A single tryptophan sits in a loop at an otherwise mostly helical site on the target, an ANTAR domain-containing protein from Plantibacter. The binder is a nanobody, numbered sequentially rather than by an antibody scheme. All structures and binding effects here are computed predictions, not laboratory measurements.

Target: MLTPEDEATAQAIVEELQTWDDVKRRRVLYQLAREVVESNGMNLDSAHAITSVGRTFGVDFMEAAAILRGAAEDVADERGHR

Starting nanobody: EVQLVESGGGLVQPGGSLRLSCAASGYTLIGYVTGWYRQAPGKGREFVAAIVAGDFTIYADSVKGRFTISRDNSKNTVYLQMNSLRAEDTAVYYCAALSLVAGNSLYWGQGTQVTVSS

Here is the predicted structure of the unmutated complex.
Amino acid sequence: MLTPEDEATAQAIVEELQTWDDVKRRRVLYQLAREVVESNGMNLDSAHAITSVGRTFGVDFMEAAAILRGAAEDVADERGHR
Amino acid sequence: EVQLVESGGGLVQPGGSLRLSCAASGYTLIGYVTGWYRQAPGKGREFVAAIVAGDFTIYADSVKGRFTISRDNSKNTVYLQMNSLRAEDTAVYYCAALSLVAGNSLYWGQGTQVTVSS
Repeated sequence: MLTPEDEATAQAIVEELQTWDDVKRRRVLYQLAREVVESNGMNLDSAHAITSVGRTFGVDFMEAAAILRGAAEDVADERGHR
Repeated sequence: EVQLVESGGGLVQPGGSLRLSCAASGYTLIGYVTGWYRQAPGKGREFVAAIVAGDFTIYADSVKGRFTISRDNSKNTVYLQMNSLRAEDTAVYYCAALSLVAGNSLYWGQGTQVTVSS
């Protein structure tokens, strides 16, 4: 349901997220990637979702993919040591 | 389709506490920013707090230090812990969810009344 007010609200939220510094945006993307891997596993849908969110945060495709891969490795390590 | 149901509102004395809950259903979408807005009588809708993946949070200045937003992914629920409540916190509180992945879809709950009165 998107009224003009809802569109403005959605845009304001996106703009607020985009004011975060580079380090914070990448940490958020990393944590999102972990959540994706924990719930859905490592697959093409997960990669598309994370790189899409990465674009919103100004994180290029290759870096977003690297962040996702690192998150998947970390999740696997945690499960293997526990 | 996403559905959001708020609960936890009520009448409380100044200085008191309430915890609001927003339970989401009908989805398994990644990349939502979930949060709370409020609307007092005769005023516009005001941002309160939002949470994004990894428990990264945003608060309006008027509630910092008093309100805490959190979520439980296993229950698909977001919480707003409201402490040190003041009369000016009186409003209808709405849960909202914004998808970051697909087209900036925004969903609203129906609202829960919070009244802070002596």

Mutated residues always belong to the nanobody, and the residues they touch belong to the target.

Problem. Lysine goes in place of Ile30, arginine of Phe56, phenylalanine of Ile58 and glycine of Asn104. Ile30 touches Val36, and Asn104 grazes Leu2, Ala10 and Val14. In CDR2, Phe56 covers Trp20, Lys24, Arg27 and Val28, while Ile58 meets Glu16 and Trp20. What happens?

Solution. The variant is predicted to weaken binding greatly and has no reliable pose. Arginine may be repelled by the target's Lys24 and Arg27, though any of the mutations could contribute.

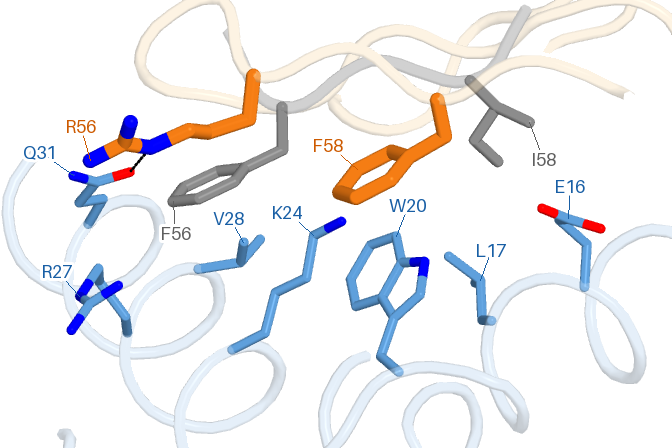
Arg56 and Phe58 near target Glu16, Trp20 and Arg27, with old side chains gray, new ones orange and target residues blue. The close-ups each come from a single predicted structure, whose polar contacts are dashed; the text counts only contacts that most of the models share.

Problem. What about threonine in place of Gly31, lysine of Phe56 and aspartate of Leu98? Gly31 brushes Leu32, Phe56 covers the Trp20 patch, and Leu98 in CDR3 rests on Ala10 and Ile13.

Solution. Predicted binding weakens sharply, with no dependable placement. Putting charges on two nonpolar contacts is a plausible cause.

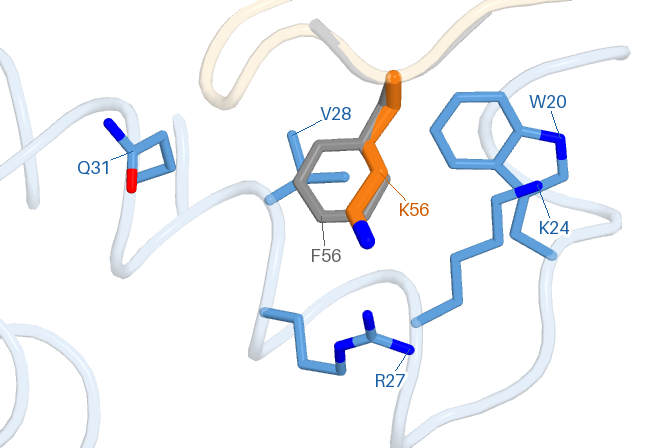
Lys56, overlaid on the earlier pose, near target Trp20, Lys24 and Arg27.

Problem. In CDR3, phenylalanine goes in place of Leu98, leucine of Val101 and valine of Leu106. The old residues respectively cover Ala10 and Ile13, graze Ser52 and Val53, and lie against Asp6 and Thr9. Does reshaping them help?

Solution. This is predicted to weaken binding, and the pose is uncertain. The shorter valine may lose its reach, but no contacts are available to settle the cause.

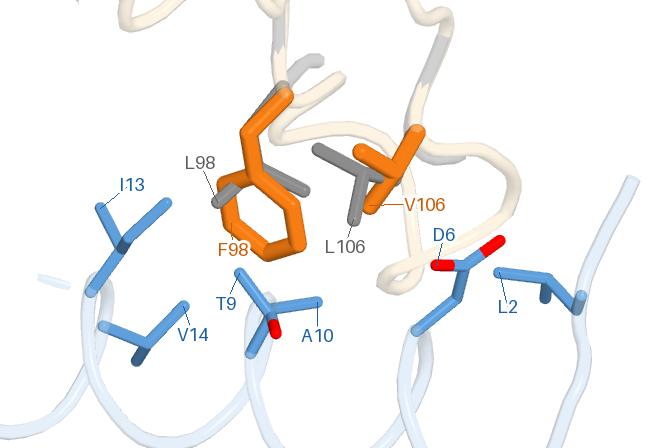
Val106 and Phe98, overlaid on the earlier pose, near target Asp6, Thr9 and Ile13.

Problem. Asn104 only skims Leu2, Ala10 and Val14. What does arginine in its place do?

Solution. It is predicted to strengthen binding and is kept. Arg104 hydrogen-bonds to Gln11, probably because its longer side chain reaches a partner asparagine cannot.

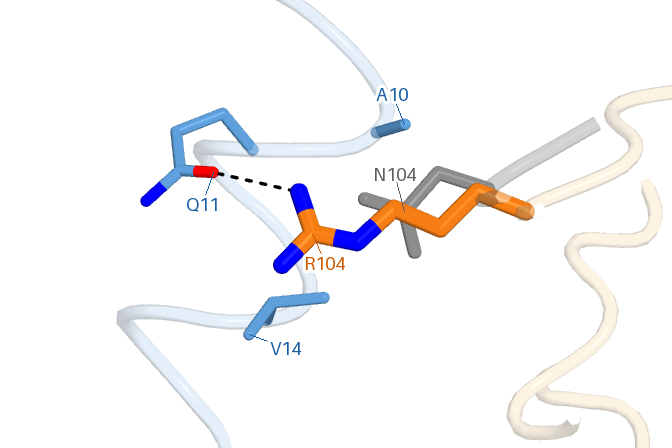
Arg104 beside target Ala10, Gln11 and Val14.

Problem. Gly31 in CDR1 brushes Leu32, and the backbone of Gly54 in CDR2 hydrogen-bonds to Glu35. What follows from leucine in place of Gly31 and serine in place of Gly54?

Solution. Predicted binding strengthens, making this the best design so far. Leu31 takes over Val36 from Ile30, and Ser54 adds a side-chain bond to Glu35. The nanobody's Asn73 also bonds to Glu35, while its Leu100 gains Thr56 and Phe57. Either new side chain could be responsible.

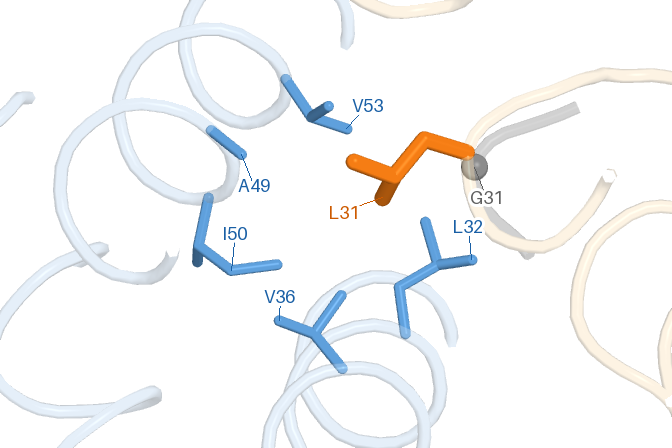
Leu31 among target Leu32, Val36 and Ala49.

Problem. Ile30 now leans on Glu35, and Leu98 on Ala10 and Ile13. How does the design fare with threonine in place of Ile30 and alanine in place of Leu98?

Solution. The pair is predicted to weaken binding. Thr30 still meets Glu35, but Ala98 keeps only Ile13, and Leu100 leaves the target's Phe57. Thinner nonpolar packing is the likely cost.

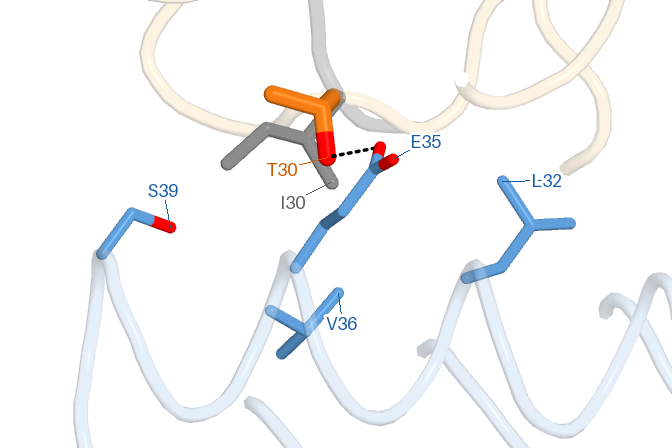
Thr30 near target Glu35 and Val36.

Problem. Consider glycine in place of Leu98, serine of Ala102 and lysine of Arg104. Leu98 covers Ala10 and Ile13, the Ala102 backbone bonds to Ser52, and Arg104 engages Gln11 and Val14. What results?

Solution. Modelled binding is far weaker, without a credible pose. Glycine may leave a cavity over Ile13, and lysine may not reproduce arginine's hydrogen bonding.

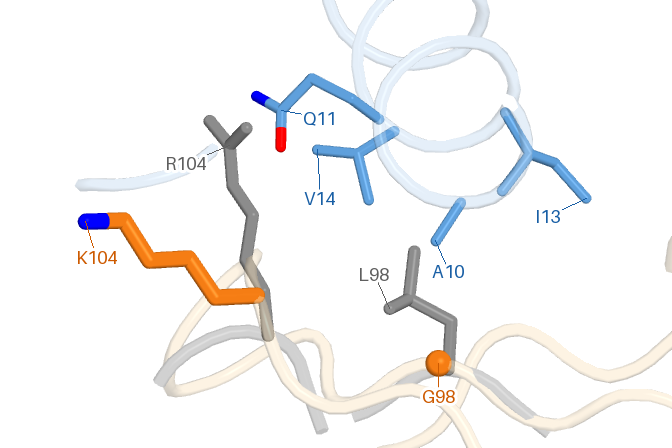
Lys104 and Gly98 near target Gln11, Ile13 and Val14.

Problem. Val33 touches Ile13, and Ala53 sits against Gln31 and Leu32. What if proline goes in place of Val33 and tyrosine in place of Ala53?

Solution. The variant is predicted to weaken binding severely and finds no convincing pose. Proline could distort the strand leaving CDR1, and tyrosine could crowd the target helix.

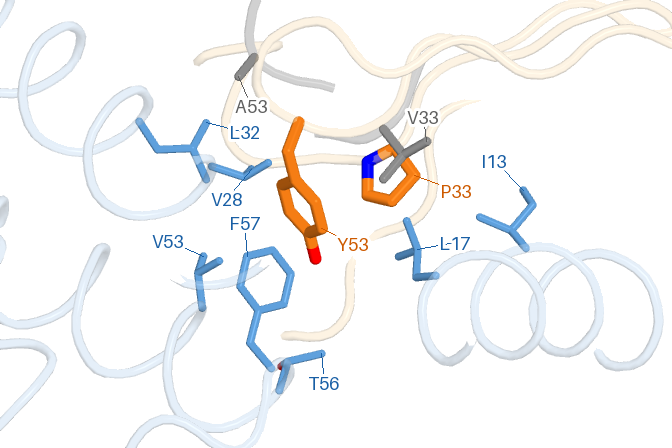
Tyr53 and Pro33 near target Ile13, Val28 and Leu32.

Problem. Leucine goes in place of Ala53, histidine of Ser54, methionine of Phe56 and tyrosine of Leu98. The old CDR2 residues hold Gln31, Leu32, Glu35 and the Trp20 patch, while Leu98 covers Ala10 and Ile13. What is the effect?

Solution. Predicted binding weakens greatly, and the placement is unresolved. Crowding at 53 and 54 is plausible, though no mutation is tested alone.

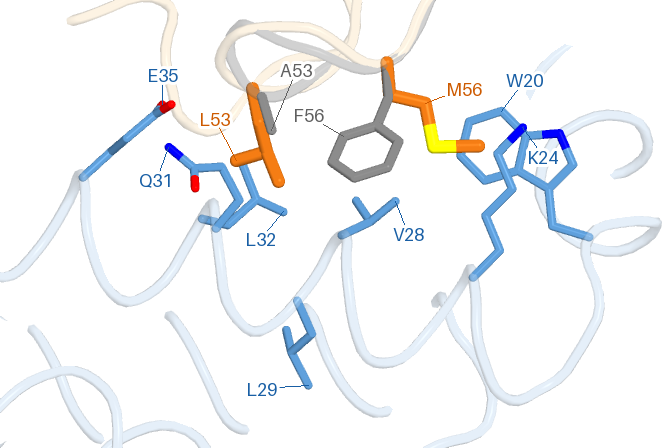
Met56 and Leu53, overlaid on the earlier pose, near target Trp20, Val28 and Leu32.

Problem. What about tyrosine in place of Phe56, glutamine of Ile58 and tyrosine of Leu98? Phe56 spans Trp20, Lys24, Arg27, Val28 and Gln31, Ile58 meets Glu16 and Trp20, and Leu98 touches Ala10 and Ile13.

Solution. Together they are predicted to strengthen binding, and all carry forward. Tyr56 keeps just Arg27 and Val28, Gln58 keeps Glu16, and Tyr98 retains both partners. Contacts shrink overall, so they do not explain the gain.

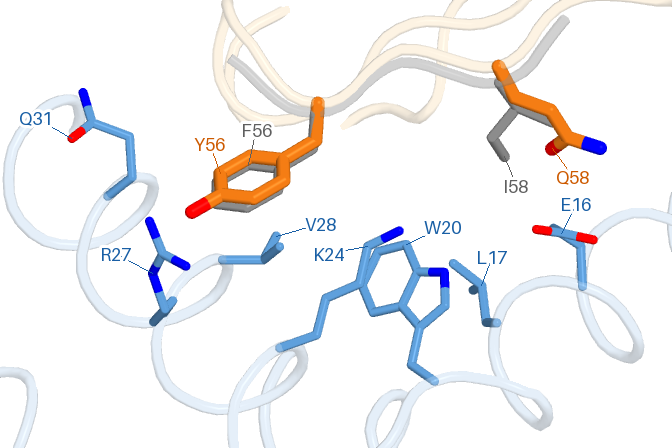
Tyr56 and Gln58 near target Glu16, Trp20, Arg27 and Val28.

Problem. Phenylalanine goes in place of Tyr32, serine of Asp55, leucine of Val101 and glycine of Ala102. Tyr32 and Ala102 now lack steady partners, Asp55 grazes Gln31, and Val101 skims Ala49, Ser52 and Val53. Do such peripheral positions matter?

Solution. The set is predicted to strengthen binding and becomes the best design so far. Leu101 settles on Ala49, Gly102 brushes Thr56, and Tyr98 gains Val14, although Tyr56 loses Arg27. Phe32 and Ser55 make no lasting contact. Snugger CDR3 packing may explain the gain.

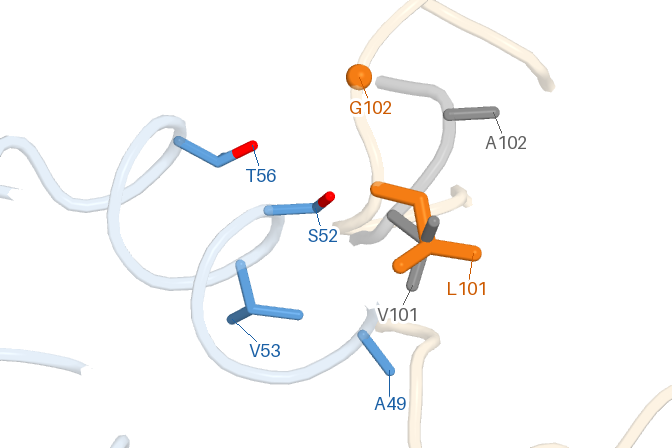
Leu101 and Gly102 beside target Ala49, Val53 and Thr56.

Problem. Leu31 covers Val36 and Ala49, Gly102 brushes Thr56, and Arg104 now forms a salt bridge with Glu7. What comes of histidine in place of both Leu31 and Gly102, with proline in place of Arg104?

Solution. Computed binding is much weaker, with no trustworthy pose. Proline cannot keep the salt bridge, and polar histidine probably suits the Val36 patch poorly.

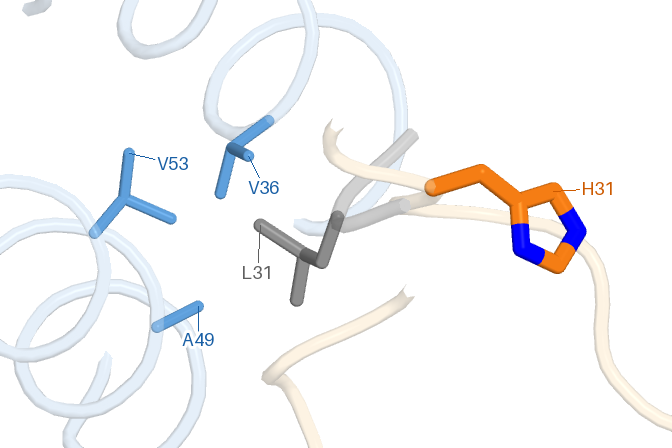
His31 near target Val36, Ala49 and Val53.

Problem. Tyr98 lies across Ala10, Ile13 and Val14. How does asparagine serve in its place?

Solution. This mutation alone is predicted to weaken binding greatly. Asn98 bonds to Gln11 and keeps Val14 but loses Ala10 and Ile13, and the nanobody's Val33 also slips off Ile13. A hydrogen bond apparently cannot replace that nonpolar cover.

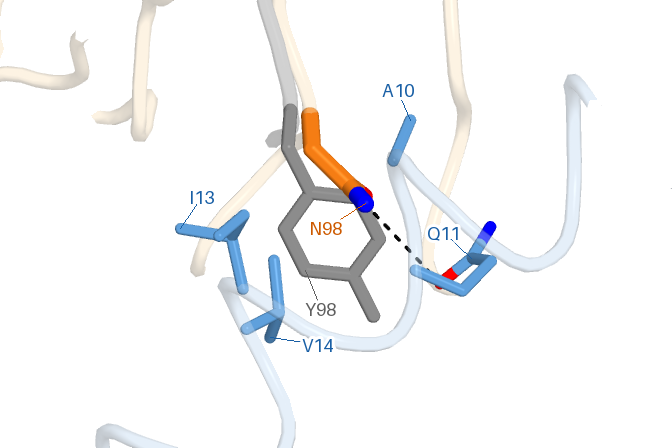
Asn98 beside target Ala10, Gln11, Ile13 and Val14.

Problem. Glycine goes in place of Ala53, and phenylalanine in place of both Tyr56 and Gln58. Ala53 touches Gln31 and Leu32, Tyr56 now meets Lys24 and Val28, and Gln58 meets Glu16. Which way does binding move?

Solution. It is predicted to weaken. Phe56 covers Arg27, Val28 and Gln31, and Phe58 adds Trp20, but Gly53 only grazes the helix. Losing alanine's methyl group may outweigh the added contacts.

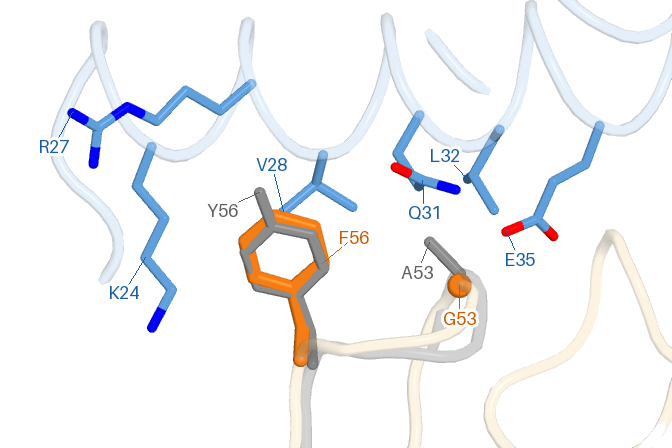
Phe56 and Gly53 near target Val28, Gln31 and Leu32.

Problem. Ala53 rests on Gln31 and Leu32, and Leu101 on Ala49. What happens with tyrosine in place of Ala53 and methionine in place of Leu101?

Solution. Predicted binding weakens drastically, leaving no reliable pose. Every variant enlarging position 53 fares badly, suggesting a tight space, although other mutations always accompany the change.

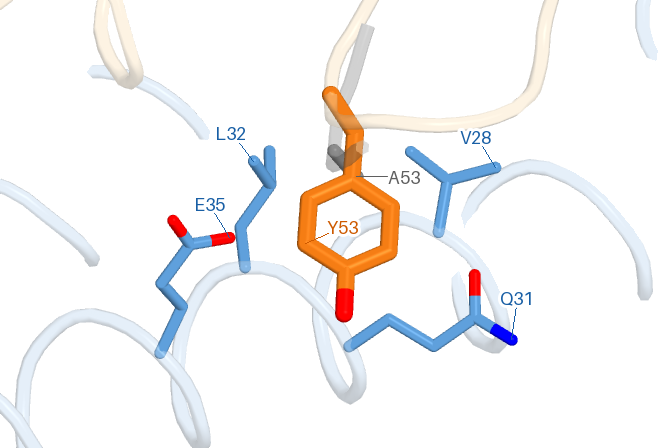
Tyr53 against target Gln31, Leu32 and Glu35.

Problem. Ser54 bonds to Glu35, Gln58 touches Glu16, and Leu101 touches Ala49. What about arginine in place of Ser54, aspartate of Gln58 and glutamine of Leu101?

Solution. The combination is predicted to weaken binding greatly. Arg54 forms salt bridges with Glu35 and Glu38, but Asp58 sits near the like-charged Glu16, and Gln101 merely brushes Ala49 and Val53. Repulsion and lost packing probably outweigh the bridges.

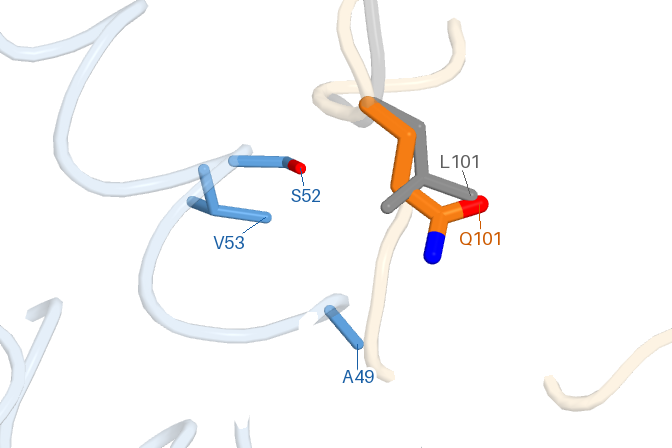
Gln101 near target Ala49, Ser52 and Val53.

The best design overall carries Leu31, Phe32, Ser54, Ser55, Tyr56, Gln58, Tyr98, Leu101, Gly102 and Arg104. It has a confidently modelled interface and is predicted to bind far more strongly than the starting nanobody.

Final nanobody: EVQLVESGGGLVQPGGSLRLSCAASGYTLILFVTGWYRQAPGKGREFVAAIVASSYTQYADSVKGRFTISRDNSKNTVYLQMNSLRAEDTAVYYCAAYSLLGGRSLYWGQGTQVTVSS

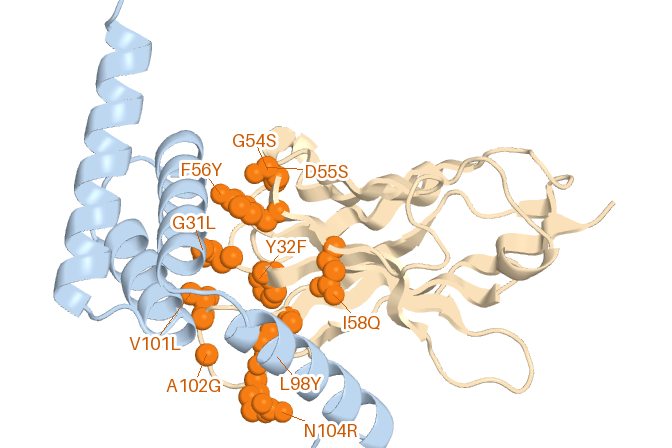
The final complex, with the target pale blue, the nanobody pale orange and mutated side chains as orange spheres.

The predictions favor broad nonpolar cover on this target: tyrosine at nanobody position 98 over Ala10, Ile13 and Val14, and leucines at 31, 100 and 101 over Val36, Ala49, Val53 and Phe57. In CDR2 they favor Val52 against Trp20, alanine at 53, an aromatic ring at 56 over Val28, and neutral glutamine at 58.

Polar groups complete the modelled interface. The nanobody's Ser54, Arg71 and Asn73 surround the target's Glu35, its Arg104 pairs with Glu7, and its framework Trp108 bonds to Asp6.

The clearest thing to avoid is a small polar residue at 98. Variants with several mutations also argue, less directly, against bulk or glycine at 53, positive charge at 56, negative charge at 58, and polar side chains at 31 or 101.